# Fitting a nanobody to a charged helical face of a rubrerythrin-domain protein

A surface rich in charged side chains is already well served by water, so a binder has to replace that water with suitably placed opposite charges while covering what nonpolar surface there is. The target here, a rubrerythrin diiron-binding domain-containing protein from Bacillota, posed this problem with a mostly helical site where acidic and basic residues lay among a few hydrophobic ones. Every structure and binding outcome described here was computed rather than measured.

Target sequence: MYGYMTYTVTPAQLLKAMRGEAEARKYYKQLISMAPNEKEADIIEHFYEDETKHLSKFRMLFEMITGKEPELKNIKSPDFGSYVEGIEQALLDELEAYEFYRDIYLSGNNPLVRDIFLEAFTDENEHAAHLNYLYTKEK

Starting nanobody (VHH) sequence: QLQLVESGGGLVQAGGSMRLSCAASGFDPDAPMGWHRQAPGKQRELVAKIFVDRTKYDDSVKGRFTISRDNTKNTVYLQMNSLKVEDTAVYYCAARELVNLKYKPYWGQGTQVTVSS

A model of the two together, with the target as the first chain:
């Protein structure tokens, strides 16, 4: 559809985004395992599903732009001592991701890129709200 | 190719036991999976769900049914003990997976469980 238009996101930005999403998926798997009850686990499961969706859409963009499959190496494992600590760190990470994605959304006019990053940063902001709720319940 | 295939259903006497299996082809081994059932004239209802190390059960089956997962075979099981006539239903395996950039549930064809008094 936009085969002759310049994409307004770079392969380097997409690799950074994909790495962050892959790390977030691992992070949320660990938080789900540590959740104190089913209600909180179910909330975090939704985050995990959203991060999987974001990763897939960023991968699609990367392949459209470069013609190559992305290679993601050295995906960091979660490193936190308690559920509450993990919730707080995830909250801060979601806020950083939302700003990064919003900057990409604001930086150009390609409709496909804008739609994907609009969905991504609004999801990250919703996650931050839920993580703050979880933090308040469990601190 | 995403596919869920249930097996193990059939006829059983009240108080008996039965084990259902669901082979998942093409799904992420980490995908949330579970069992639902639909009795005649009723809506489909959650029976059991497994994701990561956590399980969830409908109150009507707690203590009698156990969901488990073998990630090496990508297979989910439902062990059903102390079966009651009220457990009679078609049992469906379910999994969630991202397809066409949307995360949505998938269902098997179902397996009939009939509990006779």
């Amino acid at each position: 559809m936009y085969g002759y238009m310049t994409y307004t996101v770079t392969p380097a930005q997409l690799l950074k985004a994909m790495r962050g999403e892959a790390e977030a998926r691992k992070y949320y798997k660990q938080l789900i395992s540590m959740a104190p009850n089913e209600k909180e686990a179910d909330i975090i499961e939704h985050f995990y599903e959203d991060e999987t969706k974001h990763l897939s859409k960023f991968r699609m963009l990367f392949e459209m732009i470069t013609g190559k499959e992305p290679e993601l190496k050295n995906i960091k494992s979660p490193d936190f001592g308690s559920y509450v600590e993990g919730i707080e760190q995830a909250l801060l990470d979601e806020l950083e991701a939302y700003e990064f994605y919003r900057d990409i959304y604001l930086s150009g006019n390609n409709p496909l890129v804008r739609d994907i990053f609009l969905e991504a940063f609004t999801d990250e902001n919703e996650h931050a709200a839920h993580l703050n709720y979880l933090y308040t319940k469990e601190k | 190719q995403l596919q869920l295939v249930e097996s193990g259903g059939g006829l059983v006497q009240a108080g008996g036991s039965m084990r259902l299996s669901c082979a998942a082809s093409g799904f992420d081994p980490d995908a949330p999976m579970g069992w639902h059932r639909q009795a005649p004239g009723k809506q489909r209802e959650l029976v059991a769900k497994i994701f990561v190390d956590r399980t969830k059960y409908d109150d009507s089956v707690k203590g009698r049914f156990t969901i488990s997962r073998d990630n090496t075979k990508n297979t989910v099981y439902l062990q059903m003990n102390s079966l009651k006539v009220e457990d009679t239903a078609v049992y469906y395996c379910a999994a969630r997976e991202l397809v066409n950039l949307k995360y949505k549930p998938y269902w098997g064809q179902g397996t009939q469980v009939t509990v006779s008094s």

Numbering is sequential along each chain and follows no antibody scheme. Each trial mutated the working design, meaning the best so far, in its binding loops, CDR1 to CDR3.

## Trial 1: Arg54Tyr + Thr55Asp + Tyr103Val

In CDR2, Arg54 lay against target Ile32, Ala35 and Ala41 and hydrogen-bonded to the target backbone, while Thr55 grazed target Glu38. In CDR3, Tyr103 rested on target Glu49 and Thr52. The variant's predicted affinity was lower than that of the starting design, which was kept. No reliable binding arrangement emerged. Lost contacts or a new acid near Glu38 may have contributed.

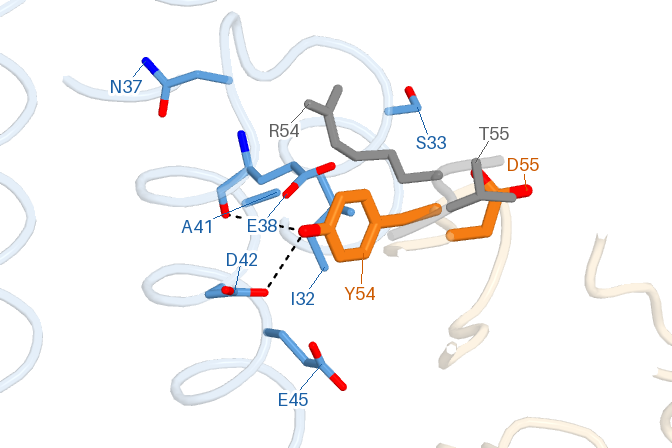
Arg54Tyr and Thr55Asp, with old side chains in gray, new ones in orange, and target residues including Ile32, Glu38 and Ala41 in blue. Throughout, dashed lines are the polar contacts of just the one model drawn; the text goes by what most predictions agree on, which may be fewer bonds.

## Trial 2: Asp30Met + Val52Asp + Thr55Val

Asp30 in CDR1 formed a salt bridge with target Lys29. In CDR2, Val52 touched target Ile32 and Thr55 brushed target Glu38. Binding was computed to be weaker than that of the working design, and the variant was dropped. Its position on the target was uncertain, though methionine could not have preserved the charge pair.

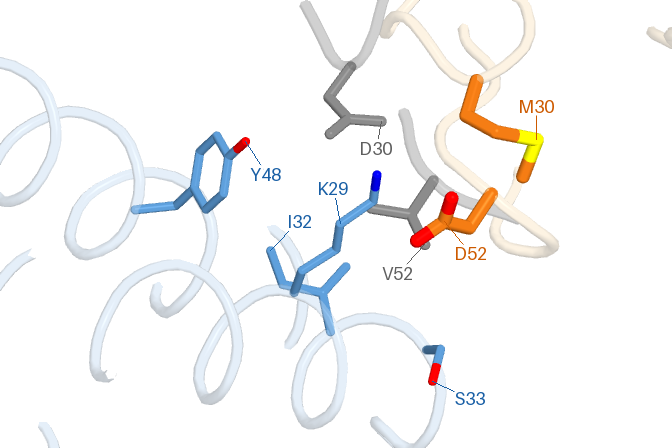
Val52Asp and Asp30Met near target Lys29, Ile32, Ser33 and Tyr48.

## Trial 3: Leu101Phe + Tyr103Phe

In CDR3, Leu101 contacted target Lys57 and Met60, and Tyr103 lay on target Glu49 and Thr52. In a word, the prediction was better, and both mutations entered the working design.

Phe101 kept leucine's partners and also reached target Ser56, while Phe103 held the same contacts without a hydroxyl. In CDR2, Val52 and Arg54 stopped resting on target Ile32, but Arg54 gained a hydrogen bond to its backbone. Broader coverage of the helix by the new ring may have helped, although neither mutation was tested alone.

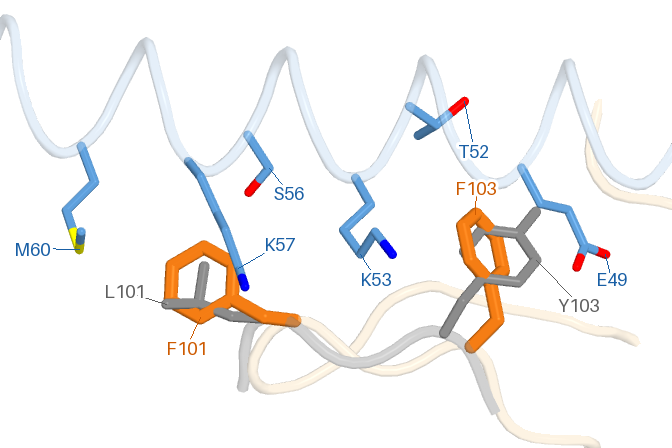
Leu101Phe and Tyr103Phe beside target Glu49, Thr52, Ser56, Lys57 and Met60.

## Trial 4: Asp30Thr + Arg96Ser + Phe101Gly

The binder's Asp30 paired with target Lys29. In CDR3, Arg96 paired with target Glu49, and Phe101 covered target Ser56, Lys57 and Met60. Put simply, the mutant was predicted to stick far less tightly, and it was discarded. It could not be placed with confidence, plausibly because charge pairs and a broad contact surface were removed together.

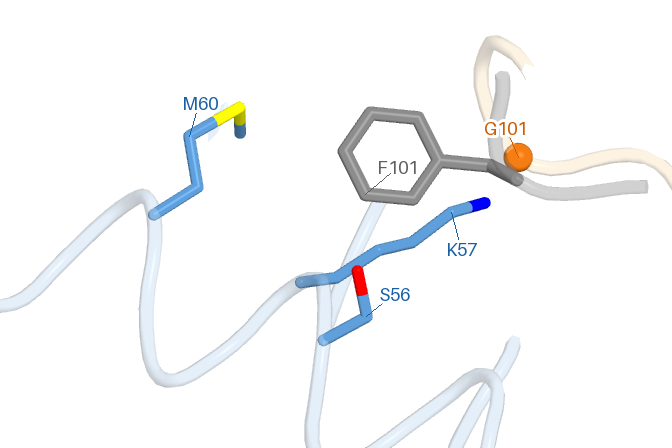
Phe101Gly opposite target Ser56, Lys57 and Met60.

## Trial 5: Val52Gly

Val52 in CDR2 now leaned on target Lys29. With glycine there, the modelled affinity seemed about the same, and valine stayed. Gly52 only skimmed Lys29, but the binder's Phe51 picked up that contact and Arg54 settled back onto target Ile32. These neighbours may have made up for the missing side chain.

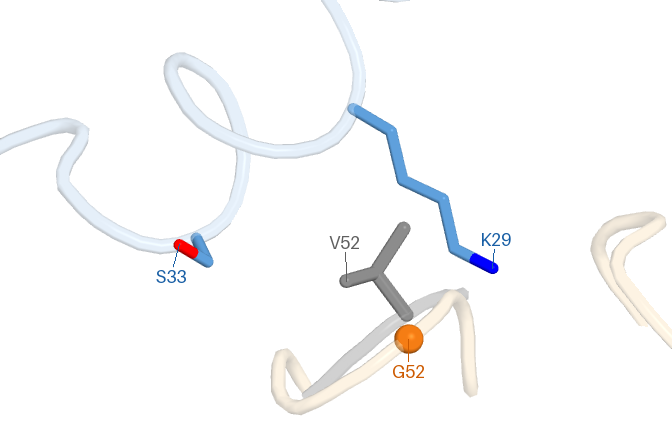
Val52Gly next to target Lys29 and Ser33.

## Trial 6: Arg54Lys + Phe101Ile

The binder's Arg54 hydrogen-bonded to the backbone of target Ile32 and Ala35 and formed a salt bridge with target Glu38. Phe101 lay over target Ser56, Lys57 and Met60. This variant's predicted binding was much weaker than the working design's, so it was rejected. No dependable complex was obtained. Lysine keeps arginine's charge and isoleucine keeps phenylalanine's hydrophobicity, but each gives up a flat group, so shape may have mattered at either position.

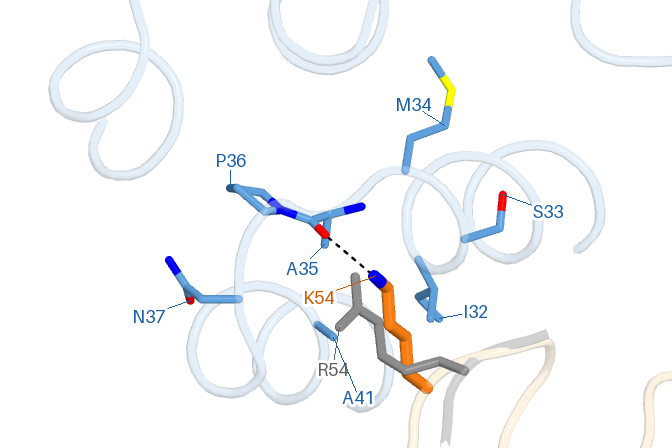
Arg54Lys beside target Ile32 through Asn37 and Ala41.

## Trial 7: Arg54Trp

Besides its backbone hydrogen bonds and salt bridge, Arg54 pressed against target Ala35, Glu38 and Ala41. The computed effect of tryptophan was, in a word, neutral, and arginine was retained. Trp54 lost the polar bonds but lay against target Asn37, Glu38 and Ala41. Its broad ring apparently compensated, suggesting that a positive charge was not essential here.

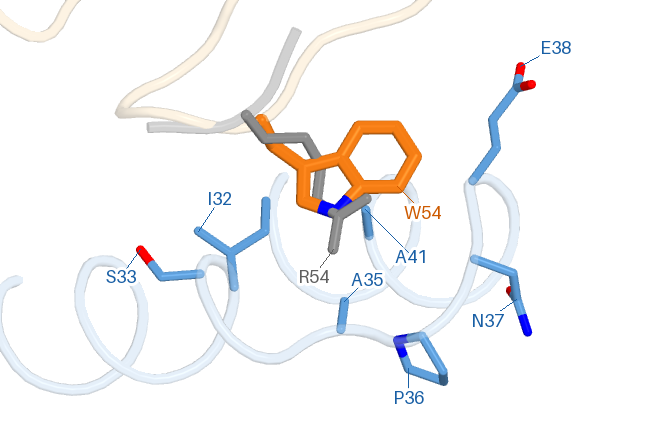
Arg54Trp with target residues including Ala35, Asn37, Glu38 and Ala41.

## Trial 8: Phe101Asp

The ring of Phe101 in CDR3 spanned target Ser56, Lys57 and Met60. With aspartate in its place, the binder was expected to stick about as before, and phenylalanine stayed. Asp101 touched target Lys57 and formed a salt bridge with it, while the binder's Leu98 lost contact with target Thr52. Lysine offers both a hydrocarbon stem and a charged tip, which may explain why such different partners served similarly.

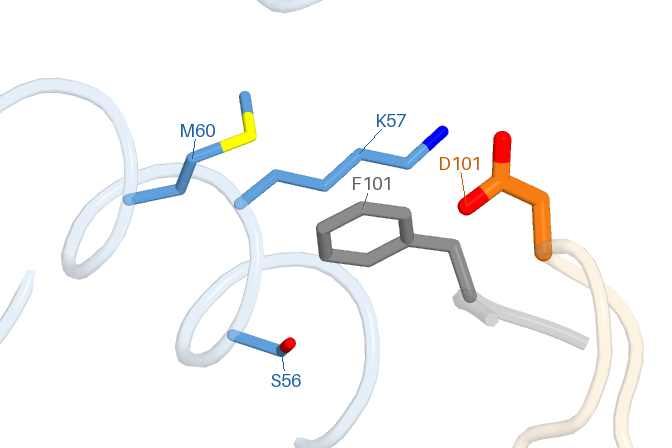
Phe101Asp facing target Ser56, Lys57 and Met60.

## Trial 9: Arg54Gln + Lys56Asn

In CDR2, Arg54 formed a salt bridge with target Glu38, and Lys56 did so with target Asp42. Predicted affinity fell far below that of the working design, which remained unchanged. The variant had no convincing bound position. Shorter, neutral amides probably left this acidic patch without adequate partners.

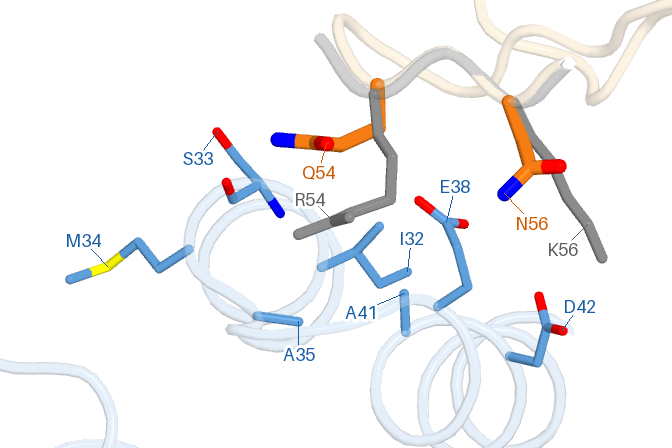
Arg54Gln and Lys56Asn, with the variant laid onto the earlier design's pose, near target Ala35, Glu38 and Asp42.

## Trial 10: Lys56Arg

The binder's Lys56 ran along target Glu38 and paired with target Asp42. The arginine variant's binding was computed to be stronger, and it became the working design. Arg56 kept those contacts and added a salt bridge to Glu38. Arginine spreads its charge over a wide guanidinium group, which likely suited acids lying a helical turn apart.

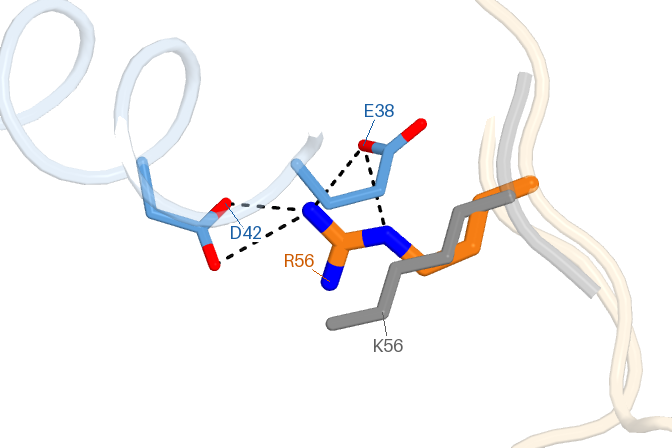
Lys56Arg with target Glu38 and Asp42.

## Trial 11: Asp28Tyr + Asp30Leu + Pro32Glu

In CDR1, Asp28 and Asp30 paired with target Arg25 and Lys29, respectively, and Pro32 just reached target Glu45. The prediction, in short, was far worse, and the mutations were dropped. No trustworthy arrangement was found. Stripping the acids that faced basic residues, while adding one near Glu45, may have spoiled the charge match.

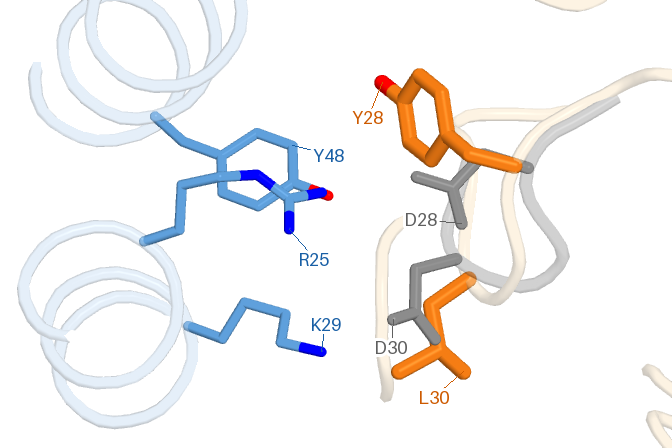
Asp28Tyr and Asp30Leu, with the variant laid onto the earlier design's pose, near target Arg25, Lys29 and Tyr48.

## Trial 12: Asp28Ser + Pro32Ala + Val52Gly

The binder's Asp28 paired with target Arg25, Pro32 lightly touched target Glu45, and Val52 rested on target Lys29. Put simply, the new binder was predicted to hold on more tightly, and all three mutations were carried forward.

Ser28 made no lasting contact, and Ala32 and Gly52 only grazed the target. The binder's Asp30 took over the salt bridge to Arg25 and hydrogen-bonded to target Tyr48. Meanwhile, binder Asp53 lost a hydrogen bond to target Ser33, and Arg56 lost its bridge to target Glu38. Smaller residues may have let the loops settle differently, but no single mutation could be credited.

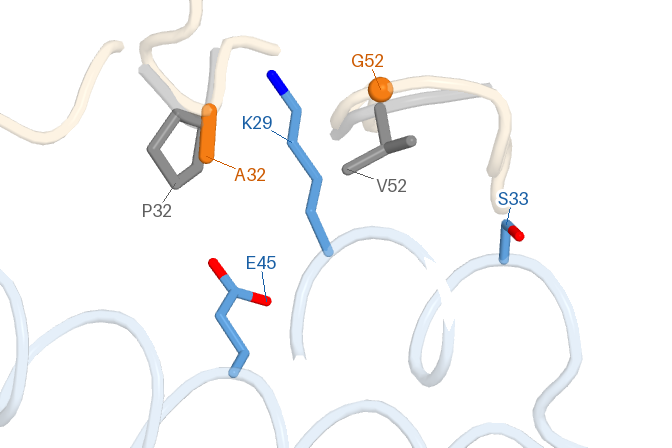
Val52Gly and Pro32Ala near target Lys29, Ser33 and Glu45.

## Trial 13: Gly52Gln + Leu98Tyr

Gly52 in CDR2 scarcely met target Lys29, whereas Leu98 in CDR3 sat against target Thr52 and Lys53. The variant's modelled affinity appeared much lower, and it was set aside. Its contacts could not be established. Both replacements added bulk, so crowding at either site was a possible cause.

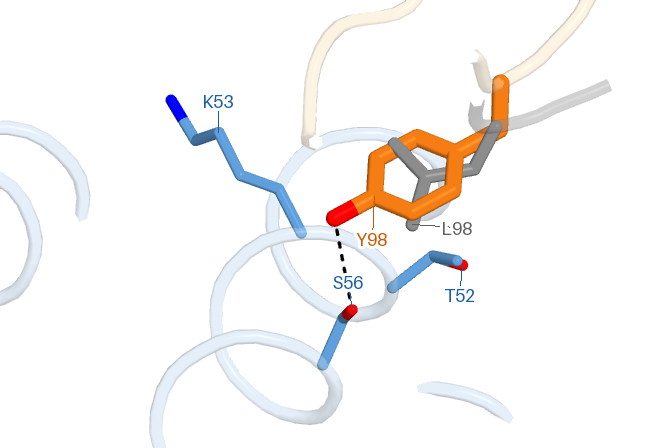
Leu98Tyr beside target Thr52, Lys53 and Ser56.

## Trial 14: Gly52Val + Arg56Lys + Lys104Arg

The binder's Gly52 brushed target Lys29, and Arg56 touched target Glu38 and paired with target Asp42. Lys104 in CDR3 had no consistent partner. Predicted binding was weaker than that of the working design, which was kept.

Val52 leaned on Lys29 again, Lys56 made the same contacts as arginine, and Arg104 remained unengaged, so the contacts did not explain the decline. The earlier single mutations pointed tentatively to the loss of Arg56.

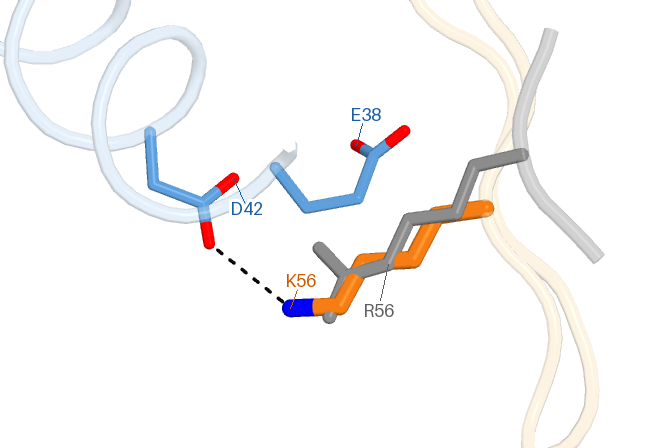
Arg56Lys with target Glu38 and Asp42.

## Trial 15: Glu97Ala + Pro105Asp

Neither Glu97 nor Pro105, both in CDR3, was in stable contact with the target. Summed up in a word, the computed result was better, and both mutations joined the working design. The new residues found no steady partners either, and the binder's Asp30 lost its hydrogen bond to target Tyr48. The contacts left the gain unexplained, though a change in the loop's shape or charge distribution was conceivable.

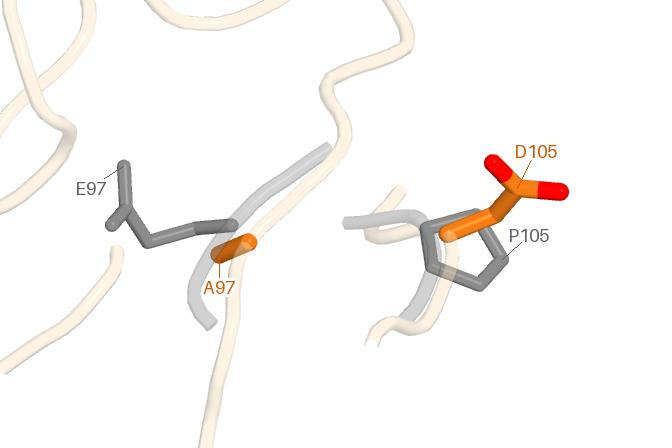
Glu97Ala and Pro105Asp, with no target residue close enough to be drawn.

## Trial 16: Phe101Leu + Lys102Glu + Phe103Tyr

In CDR3, Phe101 covered target Ser56, Lys57 and Met60, Lys102 had no regular contact, and Phe103 lay on target Glu49 and Thr52. The mutant was expected to stick less tightly and was not adopted. Leu101 reached only Lys57, Glu102 stayed unengaged, and Tyr103 kept the existing contacts. This agreed with the earlier preference for the phenylalanine pair, although the charge reversal could also have contributed.

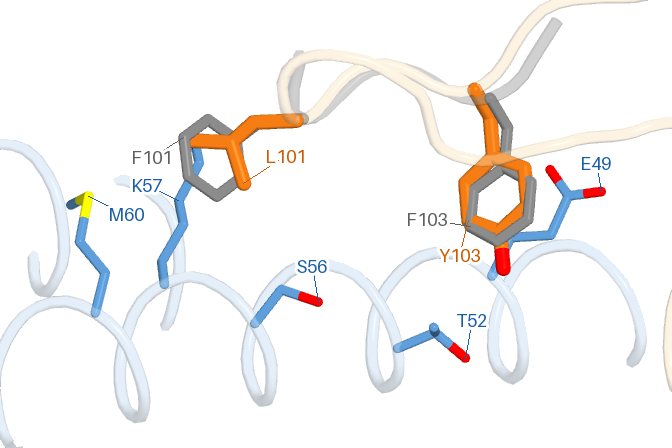
Phe101Leu and Phe103Tyr beside target Glu49, Thr52, Ser56, Lys57 and Met60.

## Trial 17: Arg56Tyr + Phe103Asp

The binder's Arg56 was again bridging target Glu38 and Asp42, while Phe103 rested on target Glu49 and Thr52. The variant's computed affinity was far lower, and the working design stood. No clear binding mode emerged. Removing a positive charge from the acidic patch and placing a negative one by Glu49 were both plausible penalties.

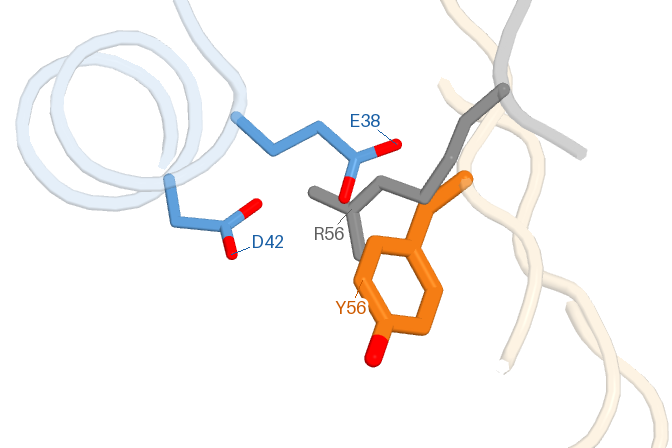
Arg56Tyr facing target Glu38 and Asp42.

## Trial 18: Phe51Ile + Arg54Glu

In CDR2, Phe51 nestled among target Lys29, Ile32, Glu45 and Tyr48. Arg54 bonded to the backbone of target Ile32 and Ala35 and paired with target Glu38. Binding was predicted to be much weaker than the working design's, and the variant was rejected.

Ile51 no longer reached Ile32. Glu54 gave up arginine's contacts for target Lys29 and Ser33, hydrogen-bonding to the latter, and the binder's Asp30 lost its salt bridge to Lys29. Repulsion from Glu38 and the loss of the ring may both have unsettled the interface.

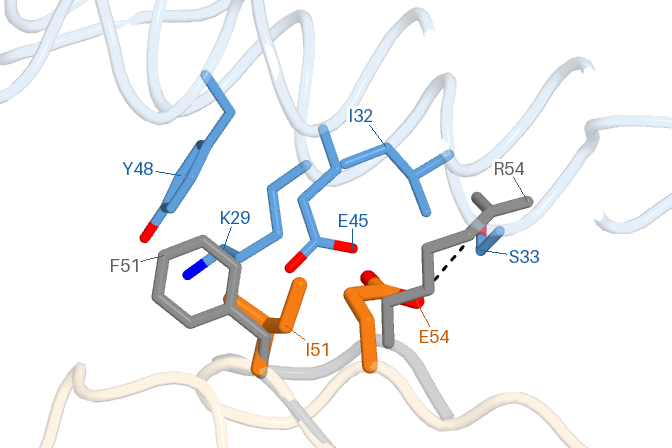
Arg54Glu and Phe51Ile, with the old binder laid onto the new pose, near target Lys29, Ile32, Ser33, Glu45 and Tyr48.

## The final design

The best design came from trial 15 and was predicted to bind far better than the start. It carried Asp28Ser + Pro32Ala + Val52Gly + Lys56Arg + Glu97Ala + Leu101Phe + Tyr103Phe + Pro105Asp, and its interface was modelled with confidence.

Final sequence: QLQLVESGGGLVQAGGSMRLSCAASGFSPDAAMGWHRQAPGKQRELVAKIFGDRTRYDDSVKGRFTISRDNTKNTVYLQMNSLKVEDTAVYYCAARALVNFKFKDYWGQGTQVTVSS

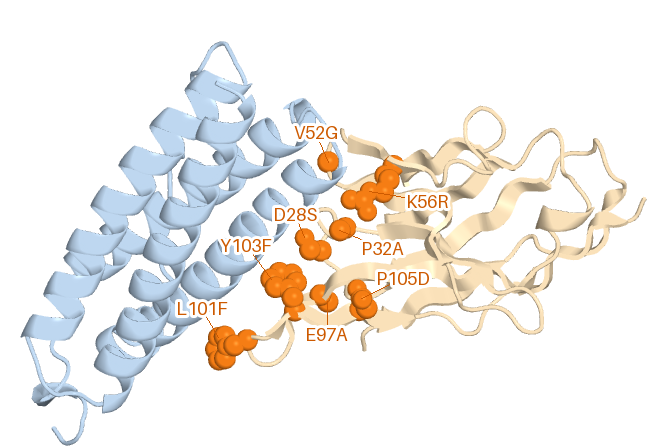
The whole final complex, with the target in pale blue, the binder in pale orange, and side chains that differ from the start as orange spheres.

## What this target wants from a binder

The predictions favored charges that complemented the site: an acid at binder position 30 facing target Lys29, and the binder's Lys49, Arg54, Arg56 and Arg96 facing target Glu45, Glu38, Asp42 and Glu49, respectively. The clearest single preference was for arginine over lysine at position 56, where it could also reach Glu38. Position 54 accepted arginine or tryptophan, both large with flat ends.

The favored designs also covered nonpolar surface, with Phe51 by target Ile32 and Tyr48, Leu98 and Phe103 around target Thr52, and Phe101 over target Lys57 and Met60. Aspartate served about as well at 101 by pairing with Lys57. Small residues at binder positions 28, 32 and 52 were favored as a group, as were Ala97 and Asp105 together, despite making little or no contact.

The predictions argued against removing several charge pairs at once, placing acids near the target's acidic residues, or enlarging binder positions 52 and 98 together. Each of these warnings came from combined mutations, so it applies more firmly to the pattern than to any one substitution.